# Side-chain replacements in a nanobody directed at an Enterococcus PqqD family protein

The target is a PqqD family protein from Enterococcus, with the sequence: MKINEQVIYEKMGNEVYLNIEDDSFVLDNEVSIYIFDLLKVEQTPEGIKQLVREKFPSTEEFTDEEKEEYIDEFLFVLQKNHIIH

The starting nanobody, numbered sequentially along its chain, is: QLQLVETGGGLVKPGGSLRLSCVVSGFGFDAYKYAWVRQAPGKELEWVSDIRAYSGKTYYADSVKGRFTISTDNAKNTLYLQMSSLKPEDTAVYYCARLGFDGLRNRDYWGQGTQVTVSS

Structure prediction before any mutation:
Amino acid sequence: MKINEQVIYEKMGNEVYLNIEDDSFVLDNEVSIYIFDLLKVEQTPEGIKQLVREKFPSTEEFTDEEKEEYIDEFLFVLQKNHIIH
Amino acid sequence: QLQLVETGGGLVKPGGSLRLSCVVSGFGFDAYKYAWVRQAPGKELEWVSDIRAYSGKTYYADSVKGRFTISTDNAKNTLYLQMSSLKPEDTAVYYCARLGFDGLRNRDYWGQGTQVTVSS
């Protein structure tokens, strides 16, 4: 999976603005921005999970299991909005 | 074009029940968070409940916990609010809204609202 070529994106401060067709989105979370950056090249869900675990160490507020659930949900949402393919 | 259409409002006696429906046009229904928000006459908007359609997780305002239930039927692109033990203070226009995903914000979309009146 990787970013759909039709997506137009721009980093503005600590946010990334996305446009695809008539839809607009903002990545406003450091984890979601990092995952989006990884998806600039071909990735697997498992590869993304490993890289996110390495980049963002586990805490009591955000365990590795919660990160994996978030990543699965986030990738699902990106596919449904045609942001990735 | 995305549209949200609320139905099921009406007049009900205190202690009664009512089910609101919100039909969402467009694709990707199960990829979003949906909310019910209400506005009583002359009052500010009050968040009532939300549901993450992609996980089924639900949240409620303290004022409605135990009396209201939010749900979805993803096959019908429909959001529901089951209201029970209704009180006069529940009288309001009820709006459904499509909200974004955590870490991927988009513009909110709102329905036109449906009137709920709880009166003797």
């Amino acid at each position: 999976m990787k970013i759909n070529e039709q997506v137009i994106y721009e980093k503005m401060g600590n946010e990334v603005y996305l446009n695809i067709e008539d839809d607009s989105f903002v990545l406003d979370n450091e984890v979601s921005i990092y995952i989006f950056d990884l998806l600039k090249v071909e990735q697997t869900p498992e590869g993304i999970k490993q890289l996110v675990r390495e980049k963002f160490p586990s805490t009591e507020e955000f365990t590795d299991e919660e990160k994996e659930e978030y990543i699965d949900e986030f990738l699902f949402v990106l596919q449904k909005n045609h942001i990735i393919h | 074009q995305l549209q949200l259409v609320e139905t099921g409002g009406g007049l009900v006696k205190p202690g009664g029940s009512l089910r609101l429906s919100c039909v969402v046009s467009g694709f990707g229904f199960d990829a979003y968070k949906y909310a019910w928000v209400r506005q009583a006459p002359g009052k500010e908007l009050e968040w009532v409940s939300d549901i993450r359609a992609y996980s089924g997780k639900t949240y409620y305002a303290d004022s409605v916990k135990g009396r209201f239930t939010i749900s979805t039927d993803n096959a019908k692109n429909t959001l529901y609010l089951q209201m029970s033990s209704l009180k006069p203070e529940d009288t309001a226009v009820y709006y459904c809204a499509r909200l974004g995903f955590d870490g991927l914000r988009n513009r909110d979309y709102w329905g036109q609202g449906t009137q709920v009146t709880v009166s003797s």

All structures, and all judgements of whether binding rises, falls or holds, are computed rather than measured.

1. As for Ala31Ser in CDR1, the binder is predicted to bind worse than the starting design. Ala31 rests against Val77 and Lys80 on a target helix, whereas the serine variant cannot be placed reliably on the target. A hydroxyl group is costly to remove from water and probably suits this largely nonpolar contact less well than a bare methyl.

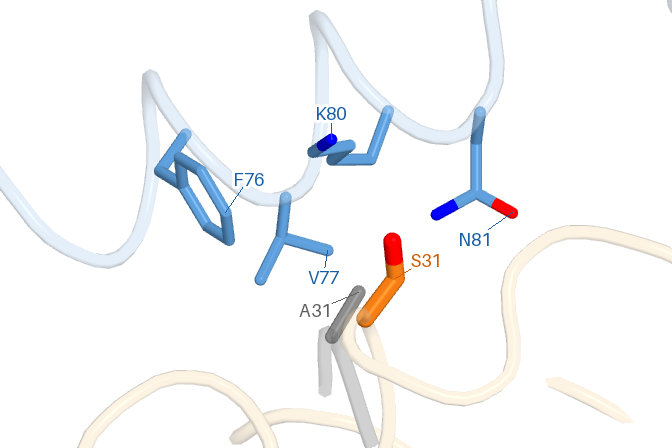
Ala31Ser is shown near target Phe76, Val77, Lys80 and Asn81, with the old side chain gray, the new one orange and target residues blue. Here and below, any dashes link polar atoms that lie close in one sampled model; the text goes by what most predictions agree on, which may be fewer bonds.

2. The modeled complex suggests that Asp30Leu in CDR1 loosens binding relative to the starting design. Asp30 lies against target Phe76, and with leucine the binding geometry becomes uncertain. Although an aromatic neighbor might seem to invite a hydrophobic partner, the position appears to favor the charge or compactness of aspartate.

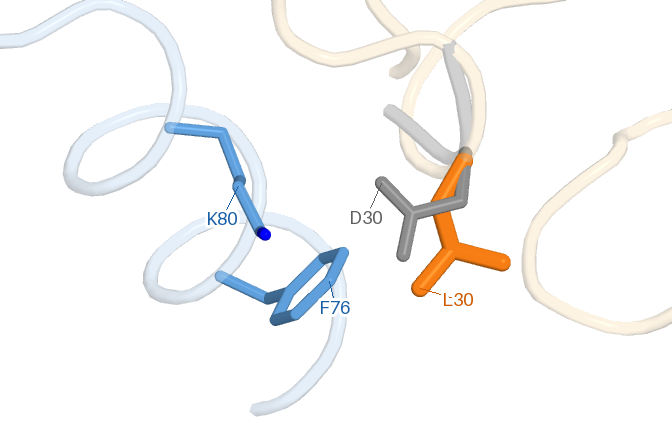
Asp30Leu is superimposed on the earlier design's pose, beside target Phe76 and Lys80.

3. With Phe101Ile in CDR3, the target is expected to be engaged less well than by the starting design. The phenylalanine ring contacts target Tyr70, Glu73, Phe74 and Val77, while the isoleucine variant yields no dependable complex. Isoleucine branches close to the backbone and may fit awkwardly against this helical face.

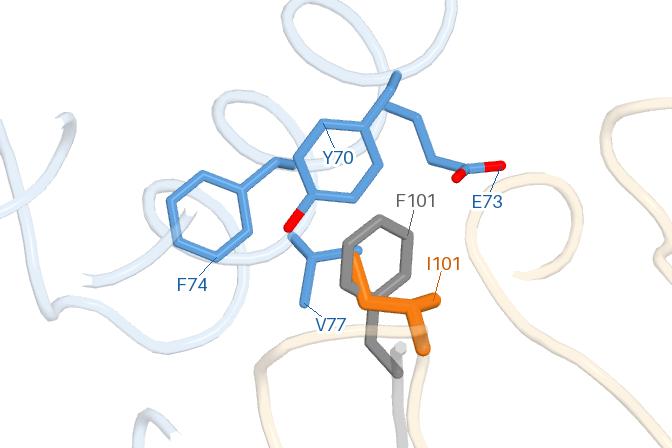
Phe101Ile is shown with target Tyr70, Glu73, Phe74 and Val77.

4. After Arg105Met in CDR3, the binder ends up with weaker predicted binding. Arg105 forms salt bridges with target Glu15 and Asp28, lies against target Val26 and hydrogen bonds to it backbone to backbone. Methionine offers a long chain but no charge, which plausibly explains why this variant has no well-defined placement.

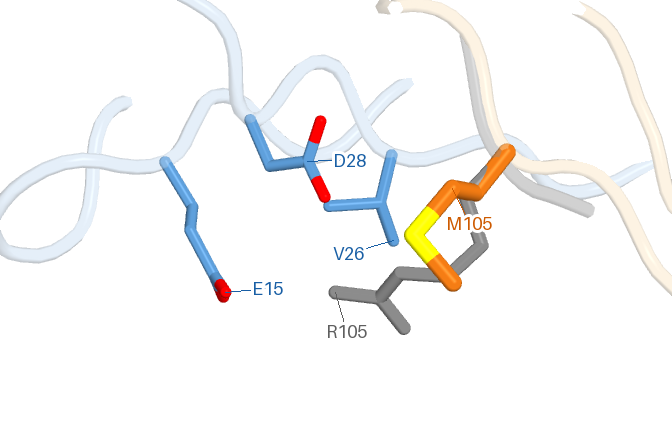
Arg105Met is shown with target Glu15, Val26 and Asp28.

5. Modeling suggests that Ser55Thr in CDR2 loosens binding. Ser55 only grazes target Glu73, yet the threonine variant cannot be positioned with confidence. So marginal a contact does not explain the loss.

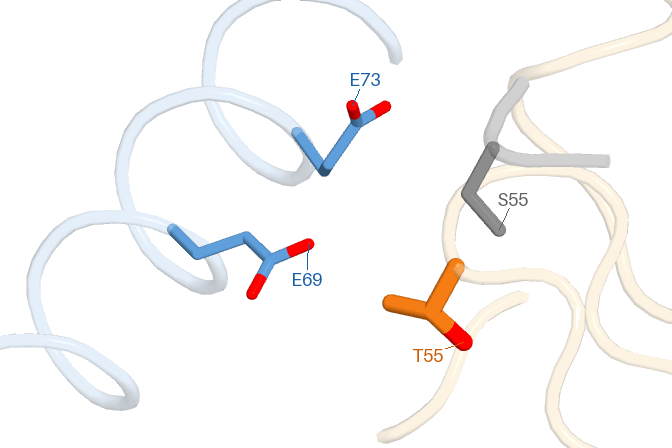
Ser55Thr is shown beside target Glu69 and Glu73.

6. With Asp102Thr and Gly103Val together in CDR3, predicted engagement is worse than that of the starting design. The original residues make backbone hydrogen bonds to target Tyr70 and Ser32, respectively, and the variant has no reliable binding geometry. Branched side chains could distort this stretch of loop, but the effects of the replacements cannot be separated.

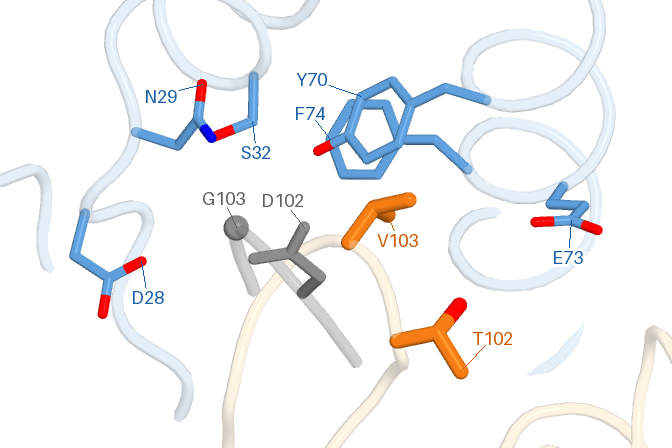
Asp102Thr and Gly103Val are superimposed on the earlier design's pose, near target Asp28, Asn29, Ser32, Tyr70, Glu73 and Phe74.

7. As for Gly28Ala in CDR1 with Asp108Glu in CDR3, the binder is predicted to bind better. Gly28 has no persistent partner, whereas Ala28 rests against target Lys80, and binder Ser55 gains a hydrogen bond to target Glu73. Position 108 makes no lasting contact in either form. The added methyl is a plausible contributor, although neither replacement is tested alone. Both are carried forward in the best design so far.

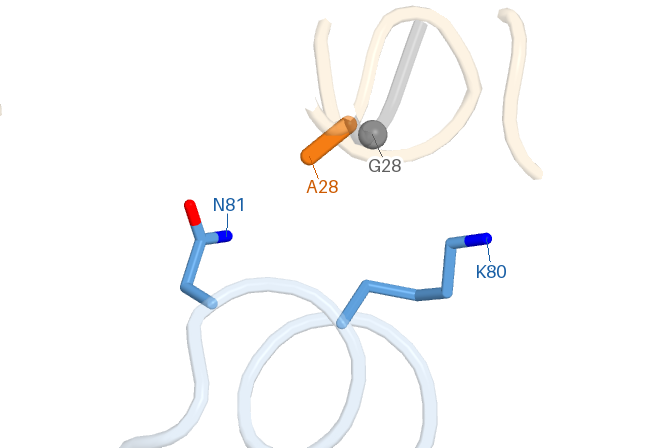
Gly28Ala is shown beside target Lys80 and Asn81.

8. The calculations suggest that Tyr32Lys in CDR1 greatly loosens binding relative to the best design so far. Tyr32 hydrogen bonds to target Asn81, and no trustworthy arrangement emerges with lysine. A flexible, charged chain is probably a poor substitute for a rigid ring that holds its hydroxyl in position.

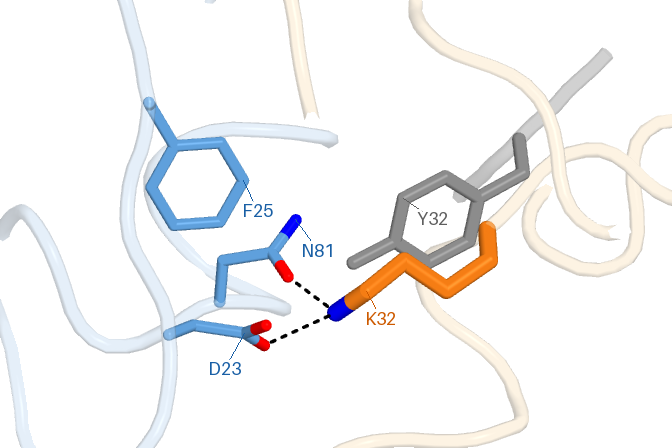
Tyr32Lys is shown with target Asp23, Phe25 and Asn81.

9. With Asp30Ile in place, the target is predicted to be engaged far less well. In the best design so far, this CDR1 aspartate both contacts target Phe76 and forms a salt bridge with target Lys80. Isoleucine cannot pair with the lysine, and the complex becomes poorly defined, as it does with leucine.

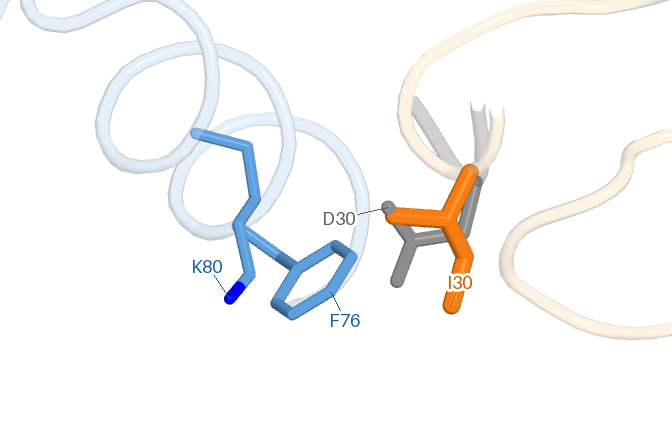
Asp30Ile is shown beside target Phe76 and Lys80.

10. After Ala28Gly in CDR1 and Tyr54Leu in CDR2, the binder ends up with far weaker computed binding. Tyr54 spans target Glu73, Phe76 and Val77, of which leucine keeps only Glu73. The return to glycine leaves position 28 just brushing target Lys80, and binder Asp30 loses its salt bridge to that lysine. Both loops give up contact with the helix, so the loss cannot be assigned to either replacement alone.

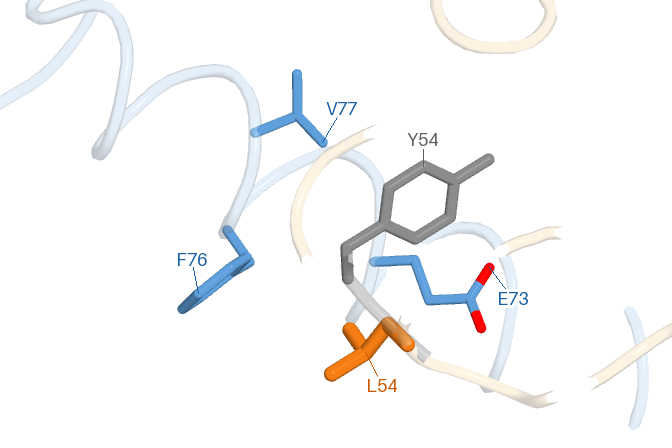
Tyr54Leu is shown with target Glu73, Phe76 and Val77.

11. The modeled complex suggests that Phe101Ala in CDR3 greatly tightens binding, and the replacement is carried forward. Of the ring's contacts with target Tyr70, Glu73, Phe74 and Val77, alanine retains only Val77, while binder Leu104 regains a contact with target Ile83 seen in the starting design. Hydrogen bonds from binder Ser55, Asp102 and Gly103 to target Glu73, Tyr70 and Asp28, respectively, are lost. These changes alone do not explain so large a gain. One possibility is that a methyl lets the loop settle in a way that neither the ring nor the branched isoleucine permits.

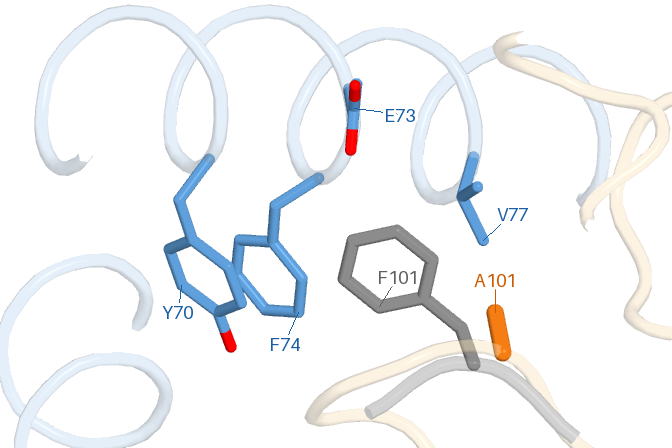
Phe101Ala is shown with target Tyr70, Glu73, Phe74 and Val77.

12. With Asp30Phe in CDR1, the target is expected to be engaged far less well than by the best design so far. Aspartate contacts target Phe76 and pairs with target Lys80, whereas the aromatic variant has no dependable placement. Leucine, isoleucine and phenylalanine all fare worse here, which points to a preference for a short, acidic side chain.

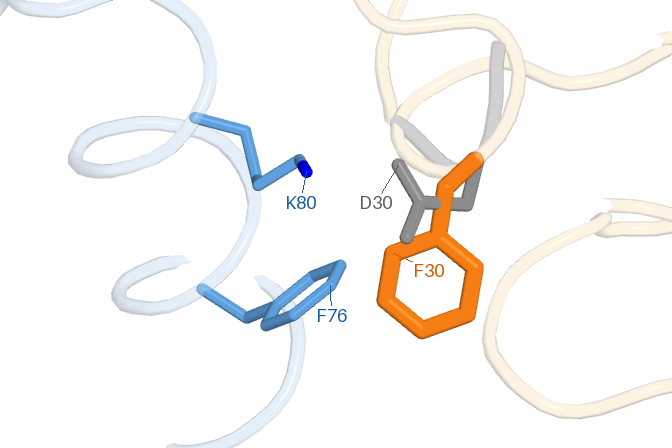
Asp30Phe is superimposed on the earlier design's pose, beside target Phe76 and Lys80.

13. As for Leu104Trp in CDR3, the binder is predicted to bind far worse. Leu104 sits among target Phe25, Leu27, Leu78 and Ile83, a hydrophobic cluster where strand meets helix. The tryptophan variant cannot be placed reliably, probably because the indole is too large for a space that accommodates leucine.

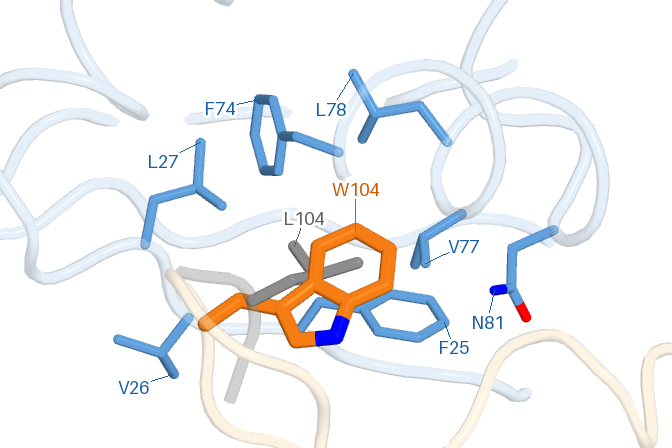
Leu104Trp is shown with target Phe25, Val26, Leu27, Phe74, Val77, Leu78 and Asn81.

14. The model indicates that Asp102Gly in CDR3 greatly loosens binding. Asp102 lies close to the like charge of target Glu73, so its removal might seem helpful, but glycine only skims target Phe74 and Val77. Binder Leu104 trades target Ile83 for those same residues, while binder Ser55 and Ala101 lose their contacts with target Glu73 and Val77, respectively. The flexibility of glycine may let the loop shift, outweighing any relief of repulsion.

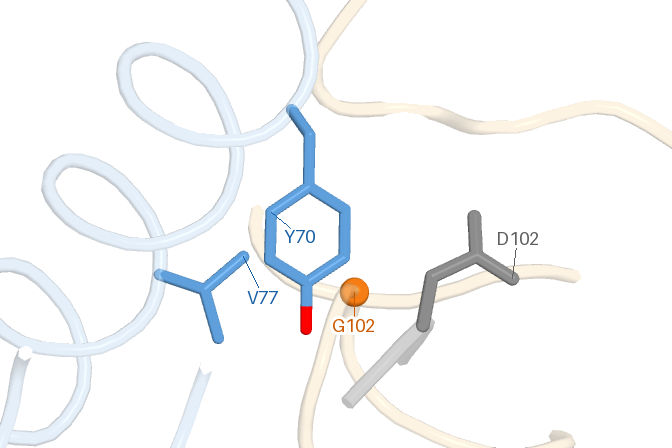
Asp102Gly is shown beside target Tyr70 and Val77.

15. With Phe27Arg in CDR1, predicted engagement is better than that of the best design so far, and the replacement is kept. Phenylalanine makes only glancing contact with target Asp23, Lys80 and His82, whereas arginine forms salt bridges with target Glu21 and Asp23. The gain likely comes from giving this acidic patch a long, positively charged partner.

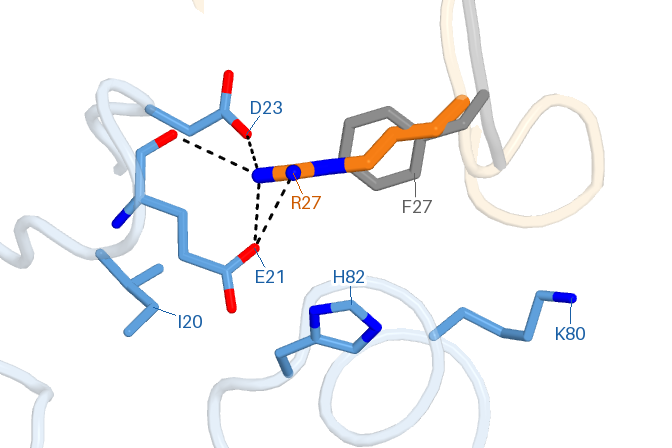
Phe27Arg is shown with target Ile20, Glu21, Asp23, Lys80 and His82.

16. After Asp102Met in CDR3, the binder ends up with weaker predicted binding. Aspartate now only brushes target Tyr70 and Phe74, while methionine lies against target Tyr70, Glu73 and Val77. Binder Tyr32 and Leu104 also gain packing with target Asn81 and Phe74, respectively. However, target Glu73 loses its contact with binder Ser55 and its salt bridge with binder Lys57, and binder Ala101 parts from target Val77. The new packing appears to be worth less than the interactions it displaces.

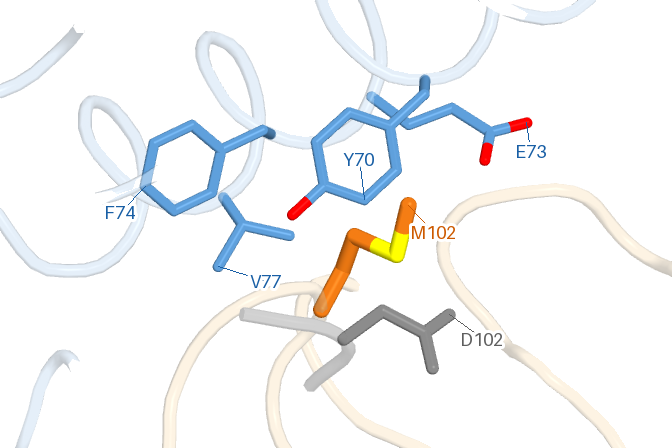
Asp102Met is shown with target Tyr70, Glu73, Phe74 and Val77.

17. The modeled complex suggests that Arg27Gly in CDR1 with Arg105Thr in CDR3 greatly loosens binding. Gly27 has no lasting contact in place of the salt bridges to target Glu21 and Asp23. Thr105 keeps the backbone pairing with target Val26 and adds a hydrogen bond to that backbone, but loses the packing there and the salt bridges to target Glu15 and Asp28. Lost charge pairing is the likely cause, although the share of each replacement is unknown.

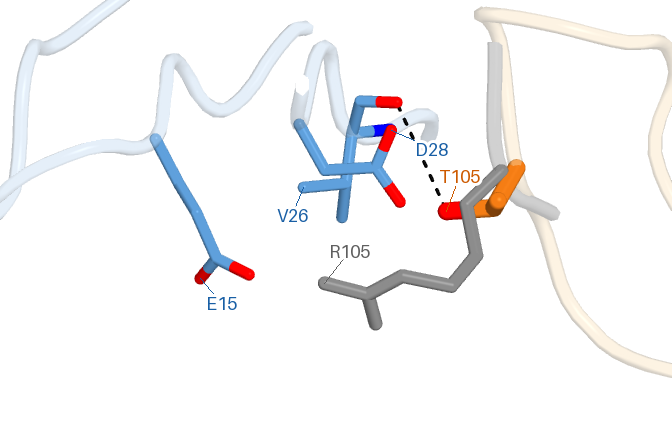
Arg105Thr is shown with target Glu15, Val26 and Asp28.

The best design overall is variant 15, which carries Phe27Arg, Gly28Ala, Phe101Ala and Asp108Glu. It is predicted to bind far better than the starting design, and its interface is modeled with confidence. Its sequence is: QLQLVETGGGLVKPGGSLRLSCVVSGRAFDAYKYAWVRQAPGKELEWVSDIRAYSGKTYYADSVKGRFTISTDNAKNTLYLQMSSLKPEDTAVYYCARLGADGLRNREYWGQGTQVTVSS

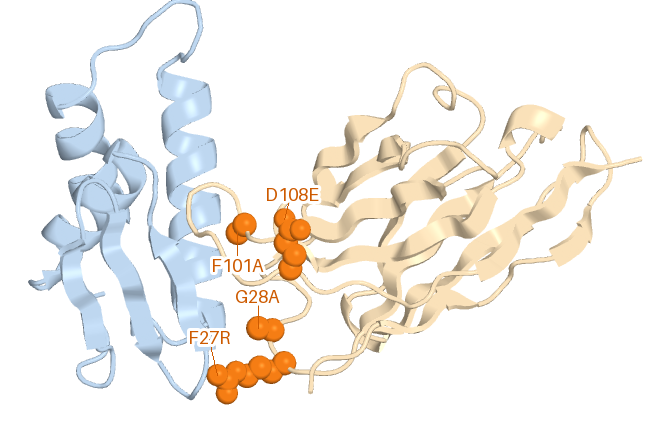
The final complex is shown with the target pale blue, the binder pale orange and the side chains that differ from the start as orange spheres.

Against this target, the predictions favor a binder that combines complementary charges with a moderately sized hydrophobic anchor. Binder Arg27 pairs with target Glu21 and Asp23, Arg105 with target Glu15 and Asp28, Lys57 with target Glu69 and Glu73, and Asp30 with target Lys80. The anchor is binder Leu104, set among target Phe25, Leu27, Leu78 and Ile83 and flanked by hydrogen bonds from binder Gly103, Arg105 and Asn106. Along the target helix, the favored binder residues are small alanines at 28, 31 and 101, a broad tyrosine ring at 54, and a tyrosine at 32 that reaches target Asn81. The evidence for binder positions 28, 54 and 103 comes from paired replacements, and that for 57 and 106 from modeled contacts alone.

The predictions disfavor hydrophobic residues at binder position 30, bulk at 101, tryptophan at 104 and removal of the arginine charges. They also favor leaving binder Ser55 and Asp102 unchanged, despite their modest contacts. In CDR3 especially, a side chain that touches more of the target is not necessarily preferred, and its effect on neighboring interactions appears to matter as much as its own.